A tyrosine on a surface loop was the landmark of this site on a PLAT domain-containing protein from Lottia gigantea. Near it lay a stretch rich in glycine and proline, a valine, a tryptophan on a strand, and a few charged side chains.

The target sequence was: MKLLTGFSDTSYRVEVKTRDVVYAGTNAKVTLRIYGSRGDTGPLQLDQSLNHSDPFKRNYIDTFILTAPVIGQIERIKIEHDNSGPGPGWYLGTVSIDLPSKGRHYEFVCNRWLSKSDDDGAIEREFQLTSSEGNYK

The starting design, a minibinder of 78 residues, was: QSERKRKLRQDLVTAGAKKLGRLLYKNGLEEEAEELASPKDADEVLAKMAEIMERFDLPDEVADAFRSFKSKVDALNQ

Predicted complex (target, then binder):
Amino acid sequence: MKLLTGFSDTSYRVEVKTRDVVYAGTNAKVTLRIYGSRGDTGPLQLDQSLNHSDPFKRNYIDTFILTAPVIGQIERIKIEHDNSGPGPGWYLGTVSIDLPSKGRHYEFVCNRWLSKSDDDGAIEREFQLTSSEGNYK
Amino acid sequence: QSERKRKLRQDLVTAGAKKLGRLLYKNGLEEEAEELASPKDADEVLAKMAEIMERFDLPDEVADAFRSFKSKVDALNQ
């Protein structure tokens, strides 16, 4: 029997830290895409935080459990928001990704605004992997 | 209808306070930006900004943003 849709999927535990500065938060819809050595996850909506019913506020850590394709070694991410709602700019601190089934941890230090009115006006940004750790076999 | 107007007013306050507060922060007024961030209605935001602008010599960008916010609040009160 072939189960193509579930065969290459795995669980991703993603933590997103919003900076602890005034007005860092957003009400916009946030999307993450994770890129690895063997492919990418496609867009992942970050809308069901385990920590907060209203995510991405100042000094929040928001955790998401996502099911997505296996992509090999994680190398970079793209993160964006749809600029919706009032005051949608967002000061992103870090994104951490765990693959519990593999015992791997990946960290992205971002420290950038995603805001049409700040810095270069970008509401989507790519970040290269900052560090990783875990058990390898 | 009255629910819709309340939502529009709250959204205006949210967007306006955020824009003004970030301009204060950009100009080194972090404590004042924090004070503006506490929950306020439109009139409270206007009053706080007027106080801040009286106390500090701020760039035209801040004054322009304040006048824009006030104009939007006044329009919504019509």

Every structure and outcome described here was computed, by predicting the complex and assessing its interface, and none was measured.

In the starting model, the binder met that tyrosine, target Y23, with its first two helices. From helix 1, binder K18 lay against target Y23 and G87 and hydrogen bonded to the backbone of Y23, G25, G87 and G89. Binder D11, T14 and A15 gathered around target P86, while binder R22 rested on target Y23 and W113 and formed a salt bridge with D118. From helix 2, binder A37 touched target Y23 and hydrogen bonded to it through its own backbone. Binder E34 leaned on target V22 and paired with R58.

Each candidate was made from the template, meaning the best design up to that point, and was compared with it.

The first candidate changed F to Y at position 66, and its predicted affinity was higher. This residue sat in binder helix 4 and had no stable contact with the target in either form. Tyrosine adds a hydroxyl to the same aromatic ring, which might have mattered within the binder, but the contacts did not explain the gain. The candidate became the template.

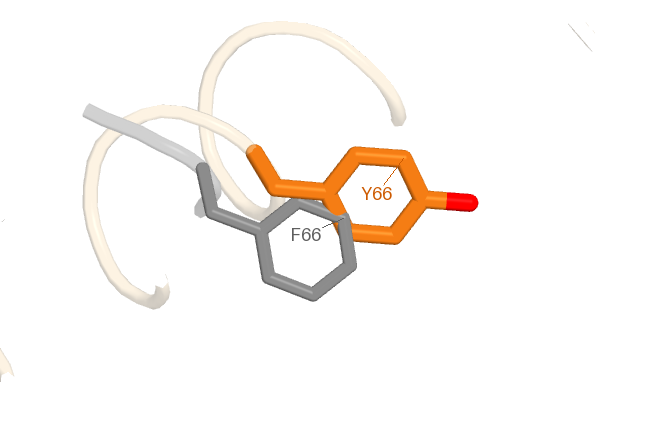
F to Y at position 66, with the old side chain in gray and the new one in orange; target residues, blue in the close-ups, were too distant to draw here. These views use one predicted model apiece and draw its polar contacts as dashes; the text counts only contacts that most of the models share.

Changing Q to L at position 1 left predicted affinity about the same. Neither the polar glutamine nor the hydrophobic leucine engaged the target from this loop at the start of the binder, consistent with a chain end that had little bearing on the interface. The template kept Q1.

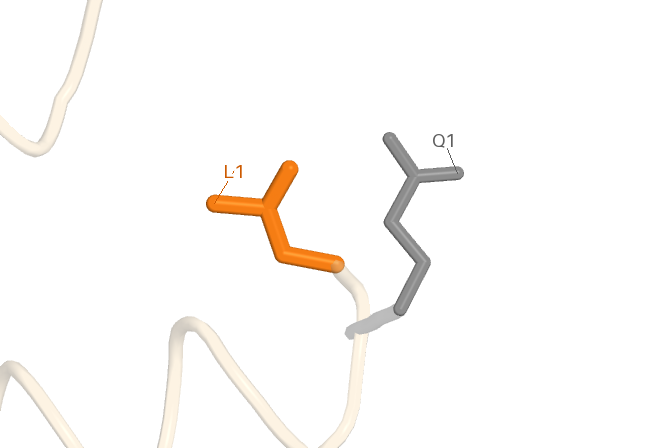
Q to L at position 1, with the old binder laid onto the new pose and no target residue near enough to draw.

With T to I at position 14, predicted affinity was lower. Binder T14, in helix 1, had rested against target P86, whereas the isoleucine candidate could not be placed reliably on the target, leaving its contacts unknown. Both side chains branch close to the backbone, but isoleucine is larger and has no hydroxyl. Either the bulk or the lost polarity may have been unwelcome beside the proline, and T14 stayed.

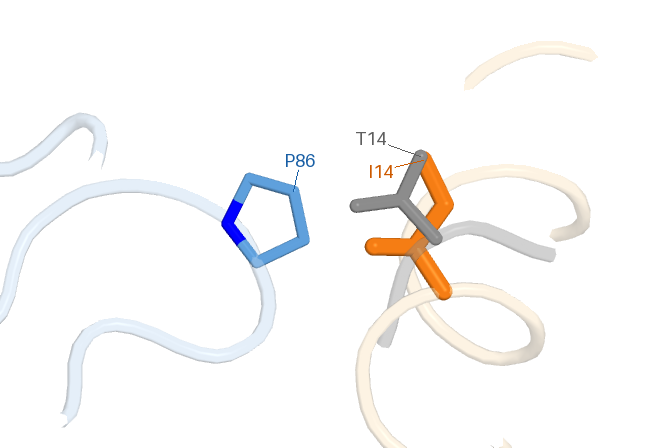
T to I at position 14, beside target P86.

The next candidate combined D to Y at position 11 with R to L at position 22, and predicted affinity was much higher. Both positions lay in helix 1. Where binder D11 had touched only target P86, Y11 covered G85 as well. An aromatic ring suits such a surface, since it can lie flat against a proline ring and the exposed backbone of a glycine. Binder L22 gave up the salt bridge to target D118 but still contacted Y23 and W113, now offering those rings a wholly nonpolar partner.

Better hydrophobic packing plausibly outweighed the lost charge pair, although the gain could not be assigned to either mutation alone. Both were carried into the new template, joining Y66.

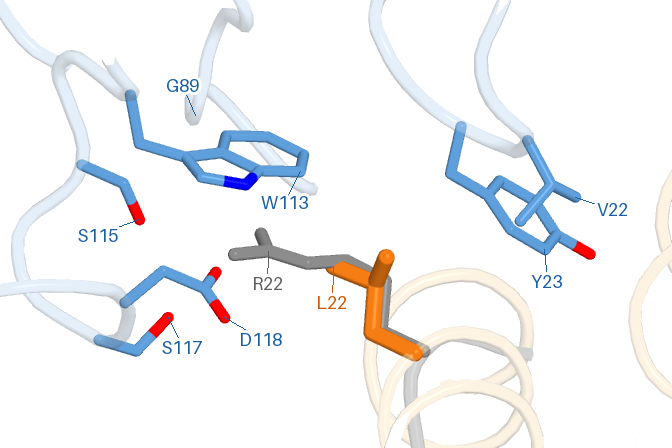
R to L at position 22, with target residues including Y23, W113 and D118.

Predicted affinity was much lower after Y to H at position 11. Binder Y11 had covered target G85 and P86, and with histidine the modelling found no dependable arrangement of the complex. Histidine is also a flat ring, but a smaller and more polar one, which suggested that aromatic character alone was not enough here. The template retained its tyrosine.

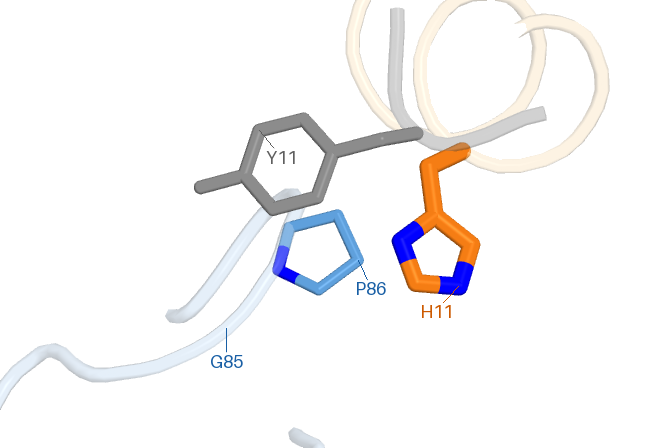
Y to H at position 11, next to target G85 and P86.

A to Q at position 33 also gave a far lower predicted affinity. In the template, the methyl group of binder A33, in helix 2, sat against target V22. The glutamine candidate had no trustworthy pose. Alanine lets a helix approach its partner closely, so a longer polar side chain may have been hard to accommodate beside the valine. The mutation was dropped.

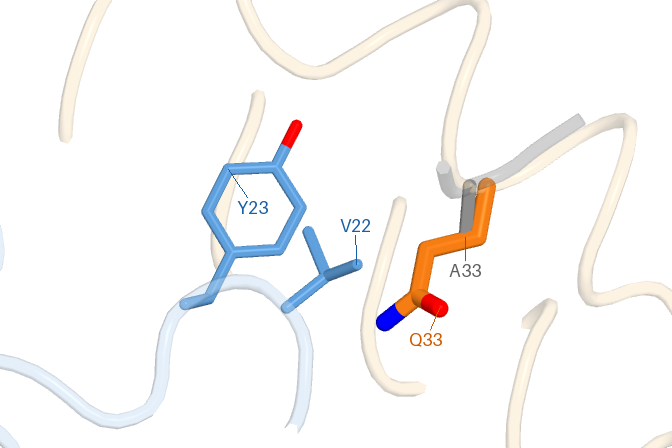
A to Q at position 33, with target V22 and Y23.

A candidate carrying L to V at position 36 came out much lower in predicted affinity. Binder L36, in helix 2, had hydrogen bonded to target Y23 through its backbone, and after the mutation the binder's placement was uncertain. Valine has the same backbone groups, so that contact offered no direct explanation. It is, however, shorter than leucine and less favorable in a helix, and it may have disturbed the local fold. L36 remained.

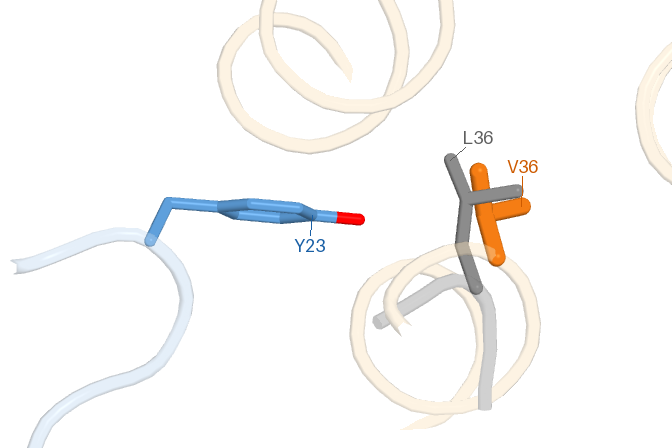
L to V at position 36, near target Y23.

When the mutation was K to R at position 26, predicted affinity was far lower. Binder K26, in helix 1, had made no lasting contact, while R26 formed a salt bridge with target D118. Other contacts shifted too. Binder A17 lost a backbone hydrogen bond to target Y23, and binder A33 gained one while losing its contact with target V22. The new charge pair may have come at the price of a poorer fit elsewhere, which is why an added contact has to be judged with the whole interface in view. The template was unchanged.

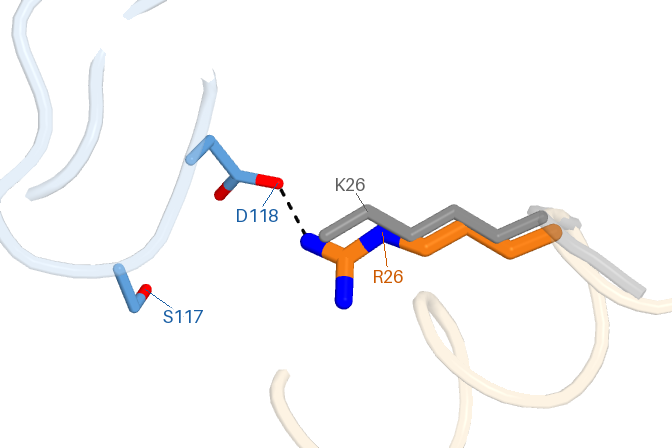
K to R at position 26, with target S117 and D118.

Y to R at position 11 made predicted affinity much lower. The arginine only grazed target G85 and P86, where the tyrosine had lain against them. The backbone hydrogen bond from binder A17 to target Y23 disappeared, as did the contact between binder A33 and target V22. A flexible, charged side chain seemed a poor substitute for a broad ring on this uncharged loop, and Y11 was kept.

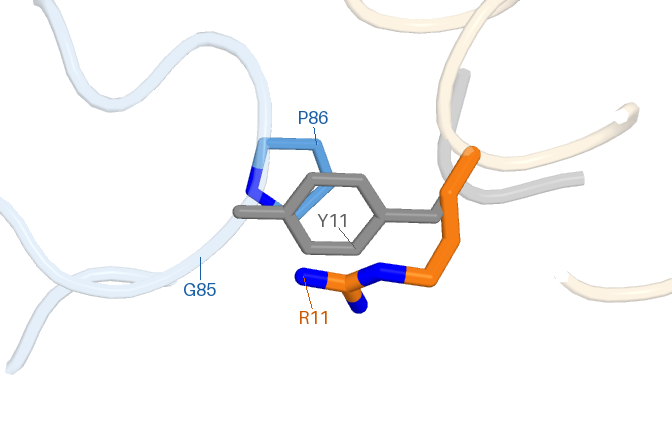
Y to R at position 11, alongside target G85 and P86.

For K to L at position 18, predicted affinity was far lower than the template's. Binder K18 had run along target Y23, G87 and G89 while hydrogen bonding to the backbone of those residues and of G25. No reliable complex emerged with leucine. Glycine-rich loops leave backbone carbonyls accessible, and the charged tip of a lysine can engage several at once. Leucine supplies hydrocarbon but no side-chain donor, which probably contributed to the loss. The lysine stayed.

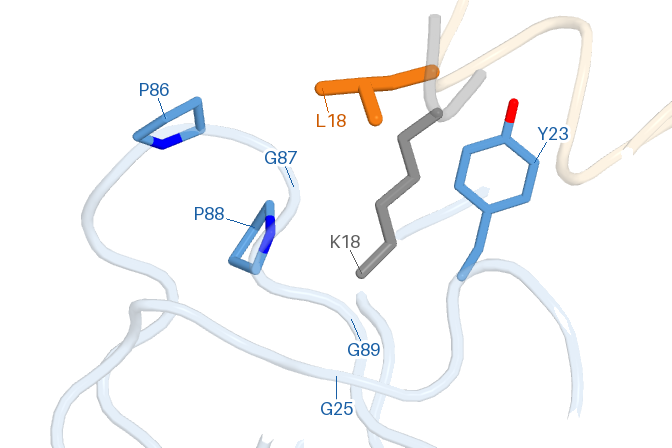
K to L at position 18, among target Y23, G25 and P86 through G89.

Mutating A to K at position 15 led to a much lower predicted affinity. Binder A15 had been tucked against target P86 from helix 1, and the lysine candidate had no well-defined position on the target. A likely reading was that a space suited to a methyl group could not take a long, charged side chain. The mutation was not carried forward.

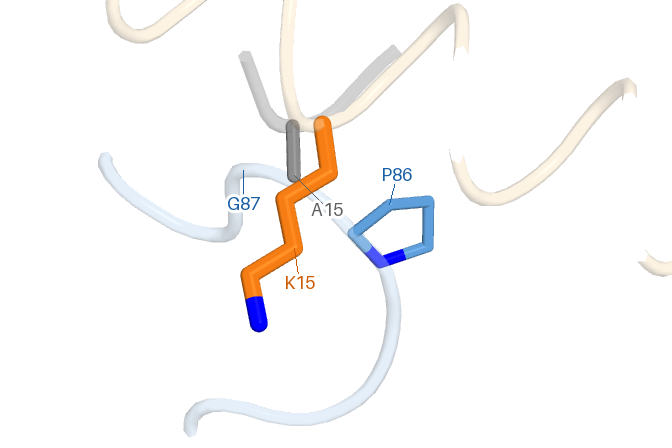
A to K at position 15, beside target P86 and G87.

Together, K to R at position 18 and L to Y at position 36 gave a far lower predicted affinity. In the template, binder K18 bonded to the target's loop backbone, and the backbone of binder L36 bonded to target Y23. The candidate's pose was too uncertain to show what replaced them. Arginine keeps the positive charge but spreads it over a wide, flat group that may not have fitted where lysine did, while tyrosine added bulk to helix 2. Either could have been responsible, and neither was kept.

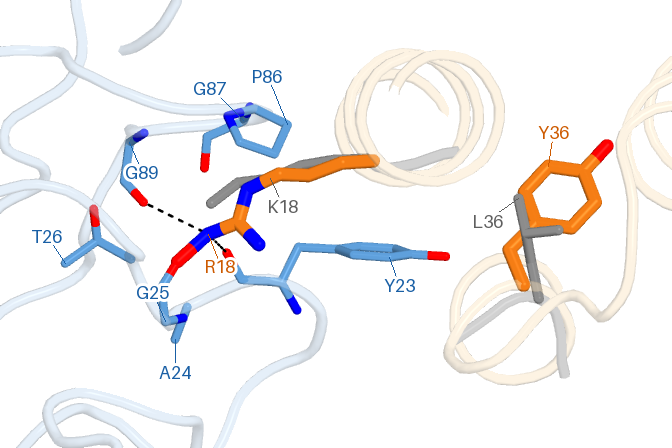
K to R at position 18 and L to Y at position 36, with target residues including Y23, G25, G87 and G89.

Predicted affinity was also much lower with E to L at position 34. Binder E34 had both touched target V22 and formed a salt bridge with R58, whereas the leucine candidate could not be positioned with confidence. Leucine could in principle have met the valine, but it had no charge to offer the arginine. This pointed to a role for the carboxylate, and the template kept E34.

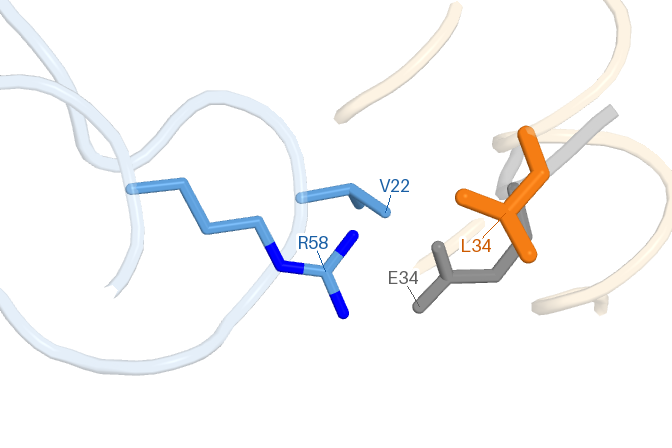
E to L at position 34, with target V22 and R58.

The candidate with K to Y at position 18 had a far lower predicted affinity and was set aside. It yielded no credible binding geometry to compare with the lysine's hydrogen bonds to the target backbone. Tyrosine can donate a hydrogen bond, but from a rigid, bulky and neutral side chain. Taken with the leucine and arginine candidates, this suggested that the site favored lysine's particular combination of a slender stem and a compact charged tip.

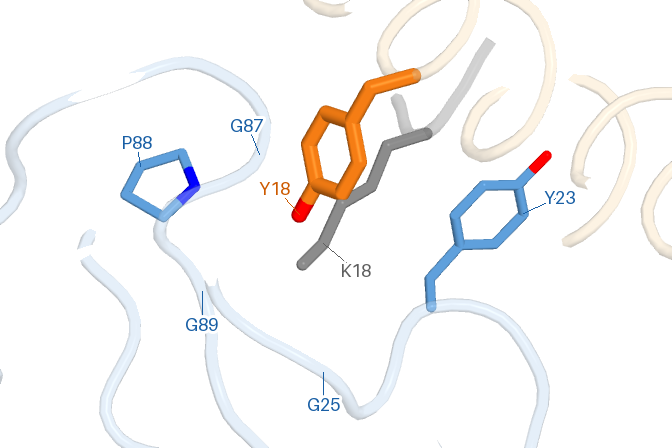
K to Y at position 18, among target Y23, G25, G87, P88 and G89.

Pairing Y to V at position 11 with L to V at position 22 left predicted affinity much lower. Binder Y11 had covered target G85 and P86, and binder L22 had reached target Y23 and W113. With the valines, the placement of the binder was unresolved. Valine is hydrophobic but short, and it favors helices less than leucine does, so lost reach or a less stable helix 1 could have mattered. The effects of the two mutations could not be separated, and both were discarded.

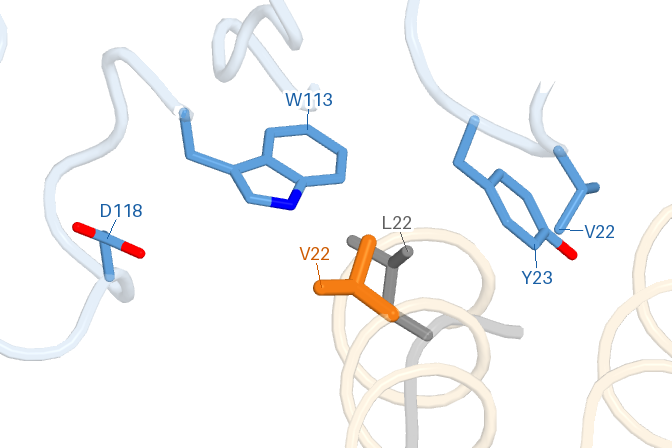
L to V at position 22, with target V22, Y23, W113 and D118.

After D to N at position 57, predicted affinity was far lower. Neither residue made a persistent target contact from this binder loop, yet the interface shifted. A backbone hydrogen bond to target Y23 was lost at binder A17 and gained at binder A33, which no longer rested on target V22. The same pattern had accompanied arginine at position 26. How removing this charge produced it was unclear, and D57 was retained.

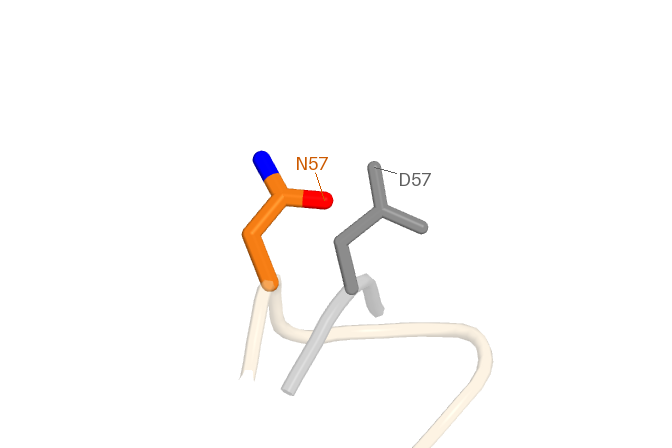
D to N at position 57, with no target residue close enough to draw.

A to Y at position 33 and E to W at position 34, made in one candidate, resulted in much lower predicted affinity. Both original binder residues had contacted target V22, and E34 had also paired with target R58. The new complex could not be modelled with any certainty. Adjacent large rings may have crowded this face of helix 2, and the salt bridge was no longer possible. Neither mutation entered the template.

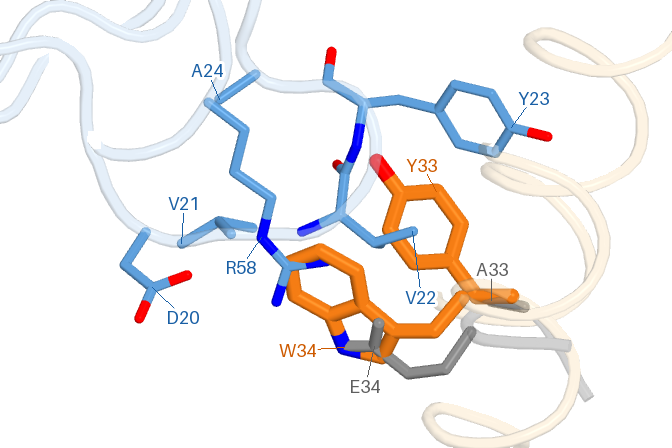
A to Y at position 33 and E to W at position 34, laid onto the template's pose, with target D20 through A24 and R58.

With E to Q at position 35, predicted affinity was again far lower. Binder E35, in helix 2, had no consistent contact with the target, yet the glutamine candidate lacked a reliable pose. The contacts gave no reason for this, though the charge might have helped stabilize the binder itself. The template stayed as it was.

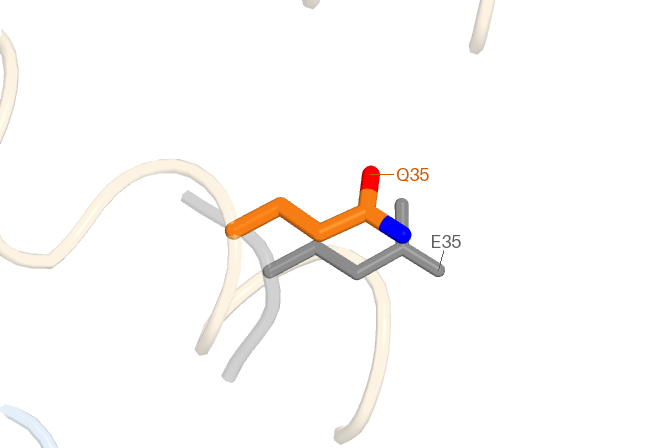
E to Q at position 35, with no target residue within drawing range.

Changing Y to V at position 25 made predicted affinity higher. Binder Y25, in helix 1, had pressed against target V21 and V22, whereas V25 only brushed V22. The backbone hydrogen bond from binder L36 to target Y23 was lost as well. These losses did not explain an improvement, although removing a large ring may have let the rest of the interface settle more comfortably. This candidate became the template.

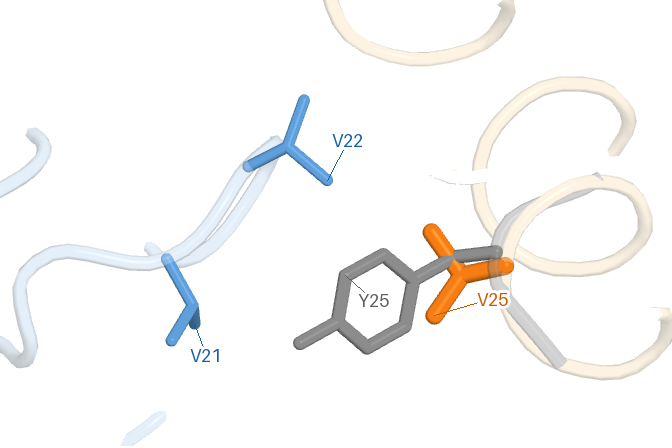
Y to V at position 25, beside target V21 and V22.

That design was the best overall, with a confidently modelled interface and a predicted affinity much higher than that of the starting design. It carried D to Y at position 11, R to L at position 22, Y to V at position 25 and F to Y at position 66.

Its sequence was: QSERKRKLRQYLVTAGAKKLGLLLVKNGLEEEAEELASPKDADEVLAKMAEIMERFDLPDEVADAYRSFKSKVDALNQ

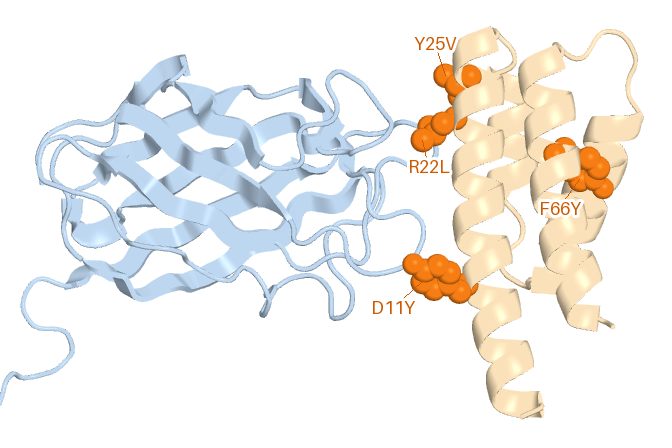
The whole final complex, with the target in pale blue, the binder in pale orange and the side chains that differed from the start as orange spheres.

The predictions favored a binder that surrounded target Y23 and covered the neighboring glycine and proline loop. At its center was a lysine at position 18, lying along target Y23 and G87 and bonding to the backbone of Y23, G25, G87 and G89. Around target P86, the preferred binder residues were a small threonine at 14, an alanine at 15 and a broad tyrosine at 11, which in the final model also hydrogen bonded to the backbone of target G85. A leucine at 22, introduced together with that tyrosine, provided a nonpolar surface for target Y23 and W113. On helix 2, the favored arrangement had a small alanine at 33 against target V22 and an acidic glutamate at 34 reaching R58. Binder A37, which was never varied, kept its packing and backbone hydrogen bond with target Y23.

The predictions disfavored every tested replacement of binder K18 or Y11, larger side chains at 14, 15 and 33, and hydrophobic residues in place of E34. They gave no encouragement to pursuing target D118 with an arginine, and they preferred valine to tyrosine at binder position 25 even though it touched less of the target. Outside the main contacts, they favored tyrosine at 66 and keeping binder K26, E35, L36 and D57, where even conservative mutations made predicted affinity much lower.